Biochemist: The target is the bacterial spore germination immunoglobulin-like domain-containing protein from Sandaracinus amylolyticus: MRGRTLLIAITCALTAAACGTTPTEMHAEGTQRVPAAKAEIDVEMEGTHRDVDVQVSDLPEPQSLGEDFSRYGVWMIPSGGAPQFVGFLRYQSDIEYGELETRAPLDPVEIVVTAERGEIGTEPSDVVVLRRRID

The starting minibinder is: MAEELEELAREDPALAEAVEFVAELLRRYGPRDPDRFFRELKEYLRELWRERRGASRPERRRIKRMIRFLLRAAREIREAQAQ

Structural biologist: All structures and binding changes here are computed, and none is confirmed by measurement.

Biochemist: What is the impact of the binder edits R46N/R52Q/R60V?

Structural biologist: Predicted binding strength increases, and this mutant becomes the best design so far. In helix 3, R46 gives up salt bridges to target D58 and E96, and Q52 hydrogen-bonds to target E40 where arginine paired with E40 and D42. In helix 4, V60 only grazes target E25, formerly a salt-bridge partner. The pose shifts, bringing binder L41 against target I95 and binder L45 against target Y97. Better packing may outweigh the lost ion pairs, but no single edit can take the credit.

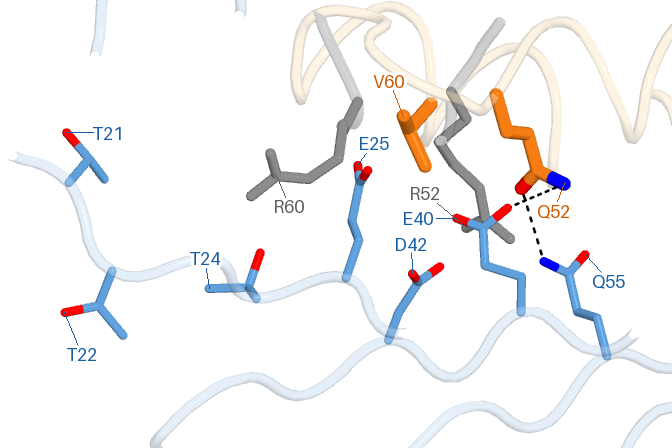
R52Q and R60V near target E25, E40 and D42, with old side chains gray, new ones orange and target residues blue. Here and below, any dashes link polar atoms that lie close in one sampled model; some don't hold up in repeat predictions, and the text doesn't count them.

Biochemist: What would you expect L45Y to do to binding?

Structural biologist: Probably weaken it greatly. L45, in helix 3, rests against target I95 and Y97, and with tyrosine no reliable pose emerges. The larger, more polar ring may not fit that hydrophobic spot.

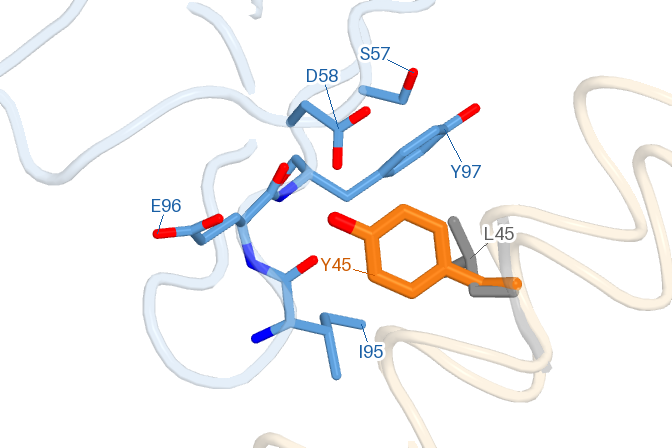
L45Y overlaid on the earlier pose, near target I95 and Y97.

Biochemist: Does F38H/L45Y/G54N favour binding or disfavour it?

Structural biologist: It strongly disfavours it in the prediction, leaving the placement uncertain. In helix 3, F38 lies against target D94, and G54 only brushes target E25. Since L45Y alone does similar damage, we learn little about the other edits.

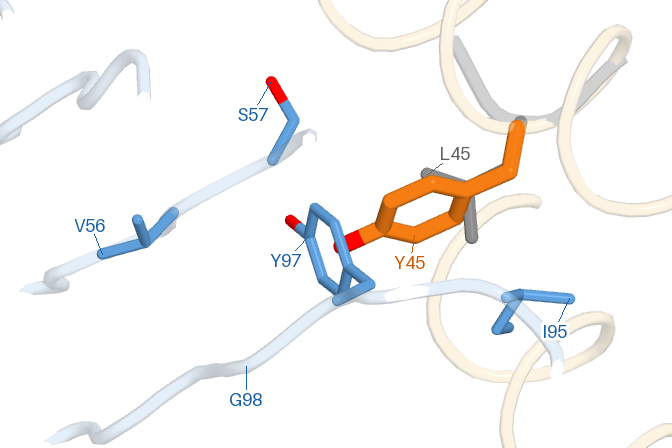
L45Y overlaid on the earlier pose, near target S57, I95 and Y97.

Biochemist: If K42N were the only difference from the best design so far, would binding remain the same?

Structural biologist: No, it is predicted to fall sharply, with no dependable pose. K42, in helix 3, lays its chain along target I95 and E96 and forms a salt bridge with E96. Asparagine presumably lacks both the reach and the charge.

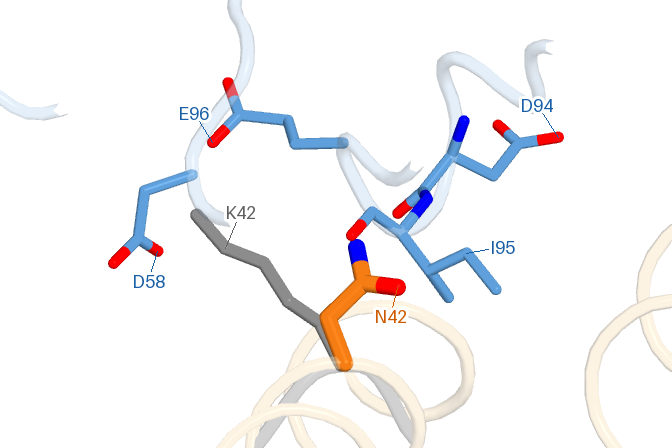
K42N overlaid on the earlier pose, near target I95 and E96.

Biochemist: How does R78A fare against the target?

Structural biologist: Far worse in the model, which cannot place it with confidence. R78, in helix 4, forms a salt bridge with D94 in a target loop. Alanine cannot, so an anchor may be lost.

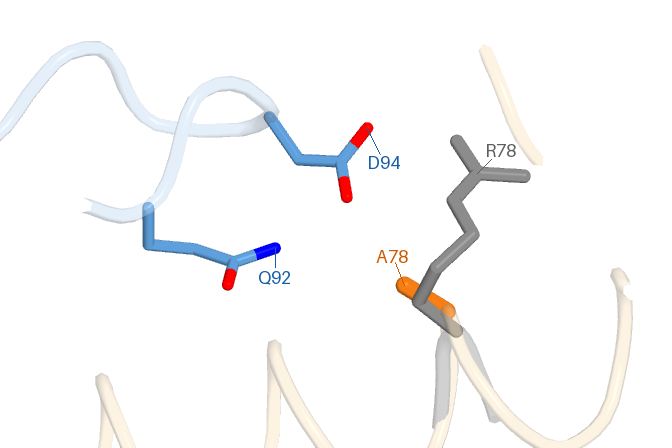
R78A overlaid on the earlier pose, near target Q92 and D94.

Biochemist: What is the impact of Y44V/Q52N/R75L?

Structural biologist: Predicted binding strength drops steeply, and no clear pose remains. Y44, in helix 3, has no stable target contact, while R75, in helix 4, sits near the like-charged target R90. Shortening Q52 could break its hydrogen bond to target E40, but the edits cannot be separated.

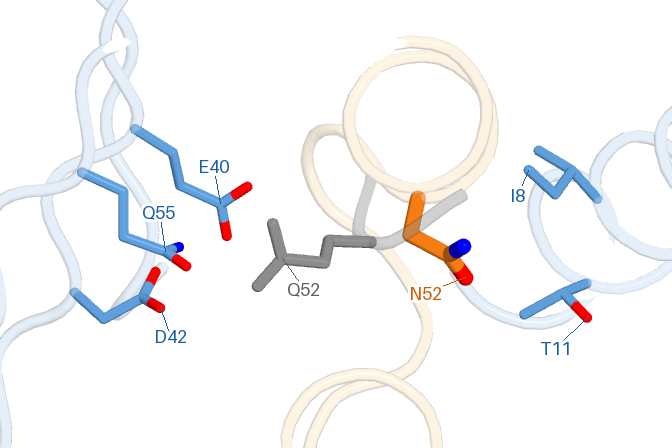
Q52N overlaid on the earlier pose, near target E40, D42 and Q55.

Biochemist: What would you expect from Y44D/R53P/R68M?

Structural biologist: Probably much weaker binding, with the pose unresolved. R68, in helix 4, forms salt bridges with target D53, E99 and E101, which methionine cannot do. Replacing binder R53, which leans on target H27, with proline could also distort helix 3, and Y44D might disturb the binder's fold. Any of these could contribute.

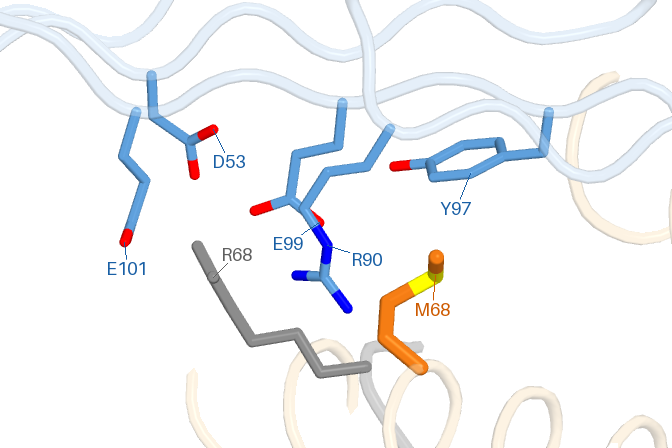
R68M overlaid on the earlier pose, near target D53, E99 and E101.

Biochemist: Does K42G favour binding or disfavour it?

Structural biologist: It is predicted to disfavour it heavily, and yields no convincing pose. Glycine leaves nothing to cover target I95 or pair with E96, and it tends to loosen helices. As with asparagine, losing the long, charged side chain is the likely cost.

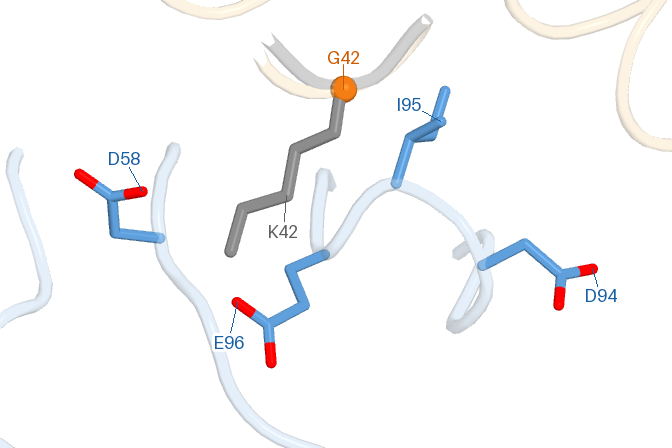
K42G overlaid on the earlier pose, near target I95 and E96.

Biochemist: With K64R as the only difference, would binding remain the same?

Structural biologist: No, it is predicted to decrease. K64, in helix 4, forms salt bridges with target D42 and D53. Arginine keeps D42 but trades D53 for E40 and hydrogen-bonds to target Q55, while the pose shifts. The new contacts look reasonable and don't explain the decline.

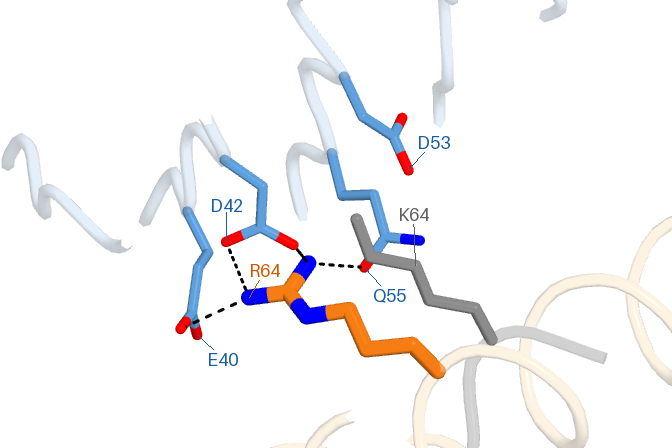
K64R near target E40, D42, D53 and Q55.

Biochemist: How does E4R/Q52M/I77Q fare?

Structural biologist: Far worse, by prediction, with no trustworthy pose. E4 in helix 1 and I77 in helix 4 make no lasting target contact. Methionine cannot reproduce Q52's hydrogen bond to target E40, though effects of the other edits on the binder's fold could matter too.

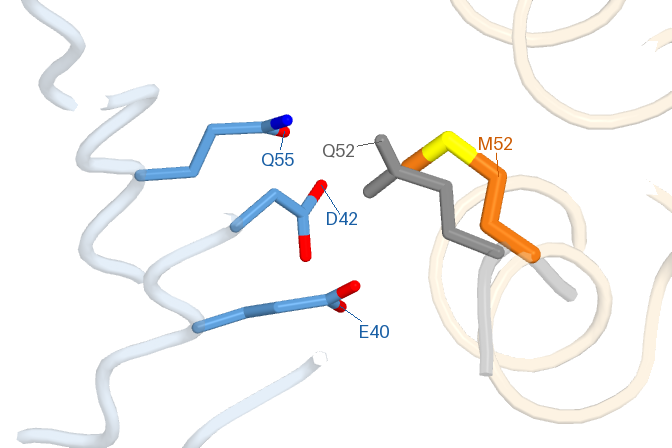
Q52M near target E40, D42 and Q55.

Biochemist: What is the impact of L71Y?

Structural biologist: Predicted binding strength increases, making this the best design so far. L71, in helix 4, touches target I95 and Y97. Tyrosine keeps Y97, leaves I95 and spreads over the target strand at R90, Y91 and Q92. The pose shifts and binder W49 loses Y97, but the broad ring with its polar tip seems to suit this partly polar surface.

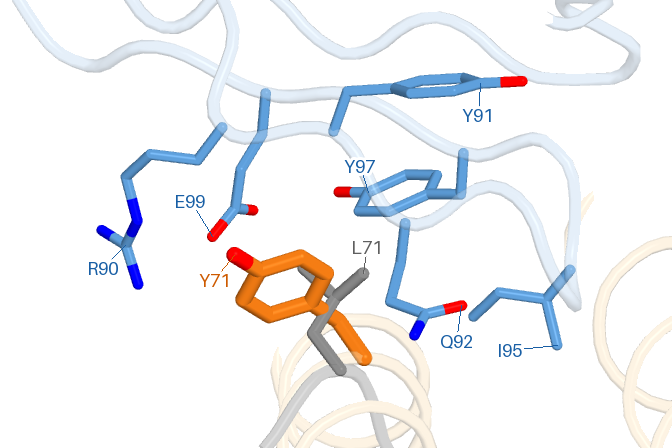
L71Y near target R90, Y91, Q92 and Y97.

Biochemist: What would you expect K42T to do?

Structural biologist: Probably weaken binding greatly, as the model finds no reliable pose. K42 now pairs with target D58 as well as E96, and still covers I95. Threonine, like asparagine and glycine, is short and neutral, which may be their shared problem.

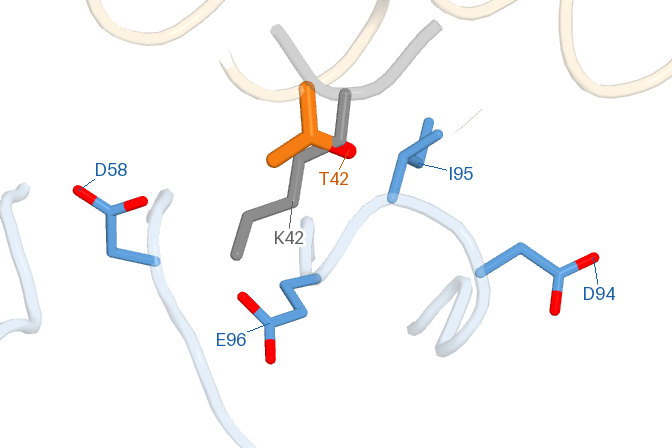
K42T near target D58, I95 and E96.

Biochemist: Does R78M favour binding or disfavour it?

Structural biologist: It strongly disfavours predicted binding, and the placement becomes uncertain. Methionine keeps much of arginine's length but cannot form the salt bridge to target D94. Taken with R78A, that suggests the charge is what matters.

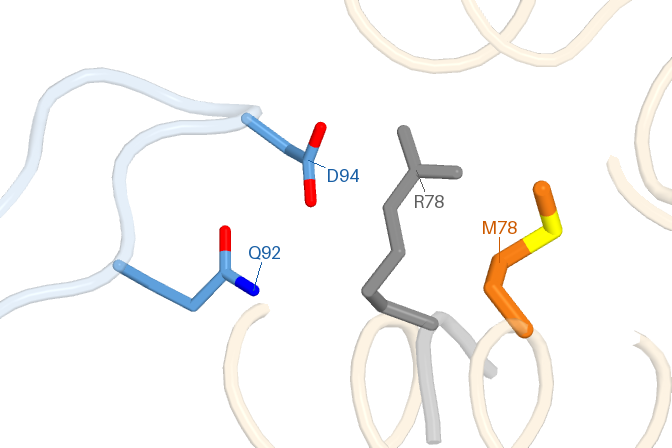
R78M overlaid on the earlier pose, near target Q92 and D94.

Biochemist: If only R68N were introduced, would binding remain the same?

Structural biologist: No, it is expected to fall sharply, with no settled pose. This time the position changes alone. Asparagine is polar, but probably too short and lacking the charge to engage the acidic cluster of target D53, E99 and E101.

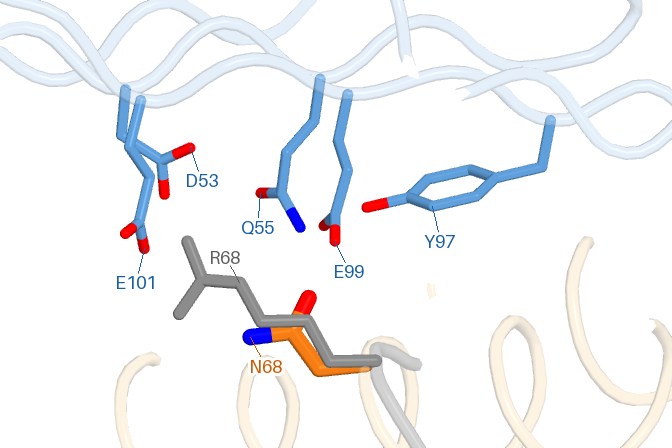
R68N overlaid on the earlier pose, near target D53, E99 and E101.

Biochemist: How does V60I/L70M/R75Q compare with the best design so far?

Structural biologist: It fares far worse in the prediction. All these edits lie in helix 4. I60 presses on target E25, which valine only grazes, while positions 70 and 75 still just skim target I95 and Q92, respectively. The pose shifts and binder W49 loses target V56. Such small changes don't account for so large a drop.

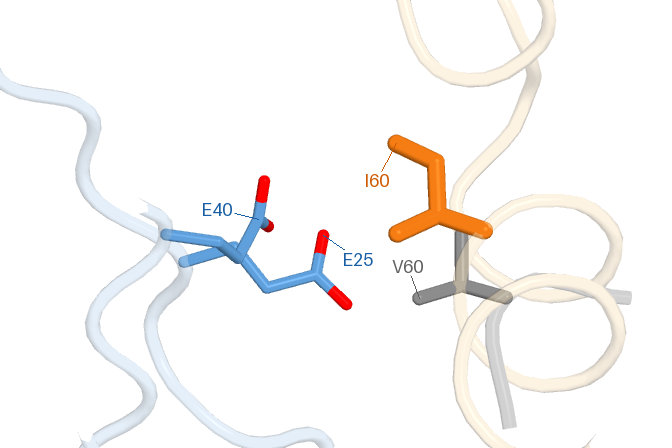
V60I near target E25 and E40.

Biochemist: What is the impact of L45I?

Structural biologist: Predicted binding strength decreases greatly, leaving no dependable pose. L45 sits against target Y97. Isoleucine is the same size and similarly hydrophobic, but branches nearer the backbone. Together with L45Y, this suggests the site needs leucine's particular shape.

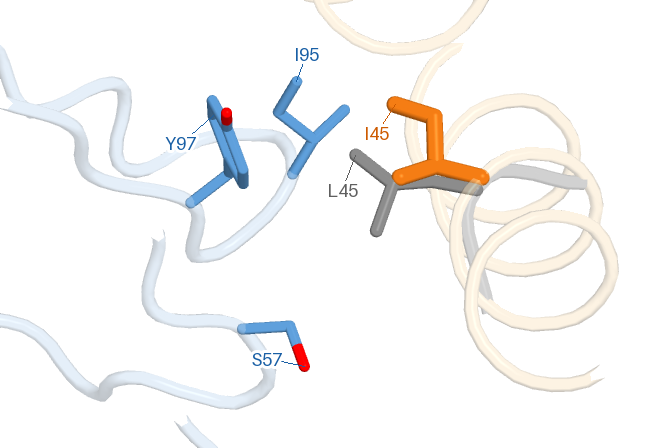
L45I overlaid on the earlier pose, near target I95 and Y97.

Biochemist: What would you expect from R68H?

Structural biologist: Probably much weaker binding. Histidine hydrogen-bonds to target E99, but the salt bridges to D53, E99 and E101 disappear. The pose shifts, parting binder W49 from target V56 and binder R57 from target P23. A shorter, mostly neutral side chain again seems a poor match for this cluster.

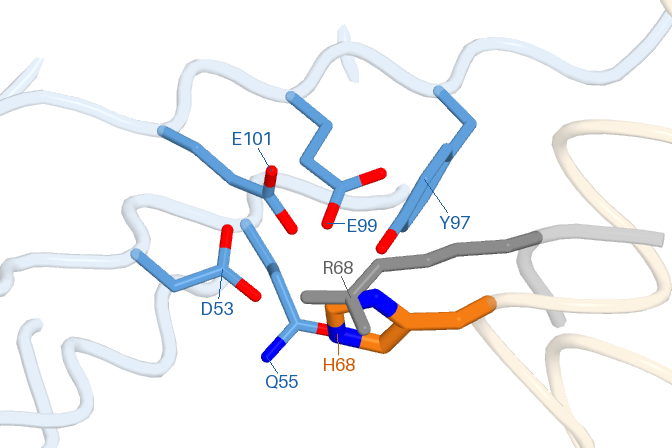
R68H near target D53, E99 and E101.

Biochemist: Does R50E favour binding or disfavour it?

Structural biologist: It is predicted to favour it, and this mutant becomes the best design so far. R50, in helix 3, has no stable target contact, whereas glutamate forms a salt bridge with target K38. Binder W49 also regains target Y97, and binder Q52 settles against target E40. The reversal plausibly supplies a partner for a lysine that arginine would repel.

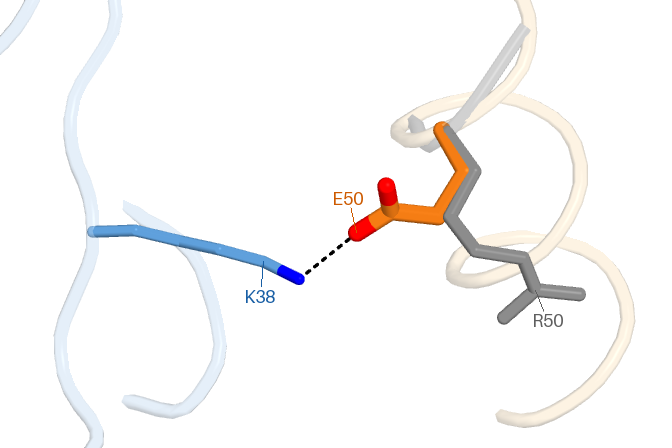
R50E near target K38, with the old binder overlaid on the new pose.

Biochemist: If V60R were the only difference, would binding remain the same?

Structural biologist: No, it is predicted to decrease greatly. Valine now rests on target E25, and arginine restores the original salt bridge there. The pose shifts, and binder Y71 and R75 gain backbone hydrogen bonds to target Q92. However, binder W49 loses target V56 and Y97, and binder E50 loses target K38. The restored ion pair seems to come at the expense of helix 3's fit.

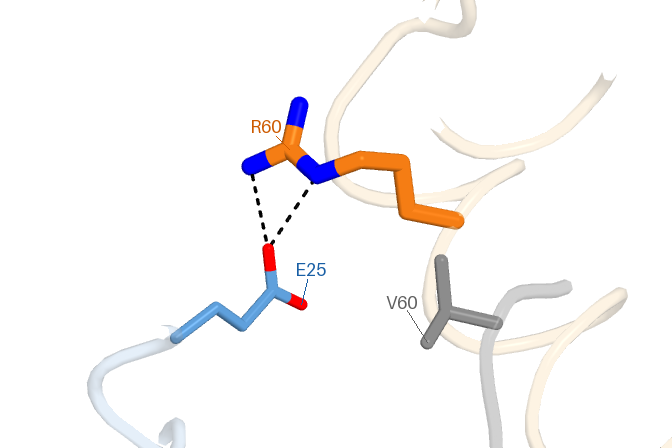
V60R near target E25.

Biochemist: Which design is best overall?

Structural biologist: The one carrying R46N/R50E/R52Q/R60V/L71Y, which is predicted to bind far better than the start and has a confidently modelled interface: MAEELEELAREDPALAEAVEFVAELLRRYGPRDPDRFFRELKEYLNELWEEQRGASRPEVRRIKRMIRFLYRAAREIREAQAQ

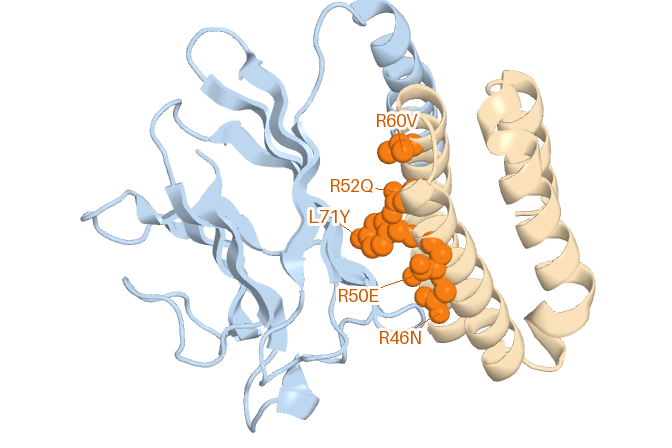
The final complex, with the target pale blue, the binder pale orange and side chains that differ from the start as orange spheres.

Biochemist: So what does this target want from a binder?

Structural biologist: The predictions favour close packing by helices 3 and 4 around target I95 and Y97, bordered by matched charges. Binder L41 covers I95, while L45 and I67 meet Y97, with leucine preferred at 45. Binder W49, though never edited, spans target K38 to E40, Q55 to S57 and Y97. Tyrosine at 71 extends the packing to target R90 through Q92.

Long, positive side chains are favoured at binder K42 for target D58 and E96, at R68 for target D53, E99 and E101, and at R78 for target D94. Lysine is preferred to arginine at 64, facing target D42, and glutamate is favoured at 50, facing target K38. Valine suits 60, while N46 and Q52 are supported only as part of a combined change.

The predictions argue against removing the charge at 42, 68 or 78, reshaping L45, or returning arginine to 60, where a salt bridge appears to cost more in packing and pairing elsewhere than it brings.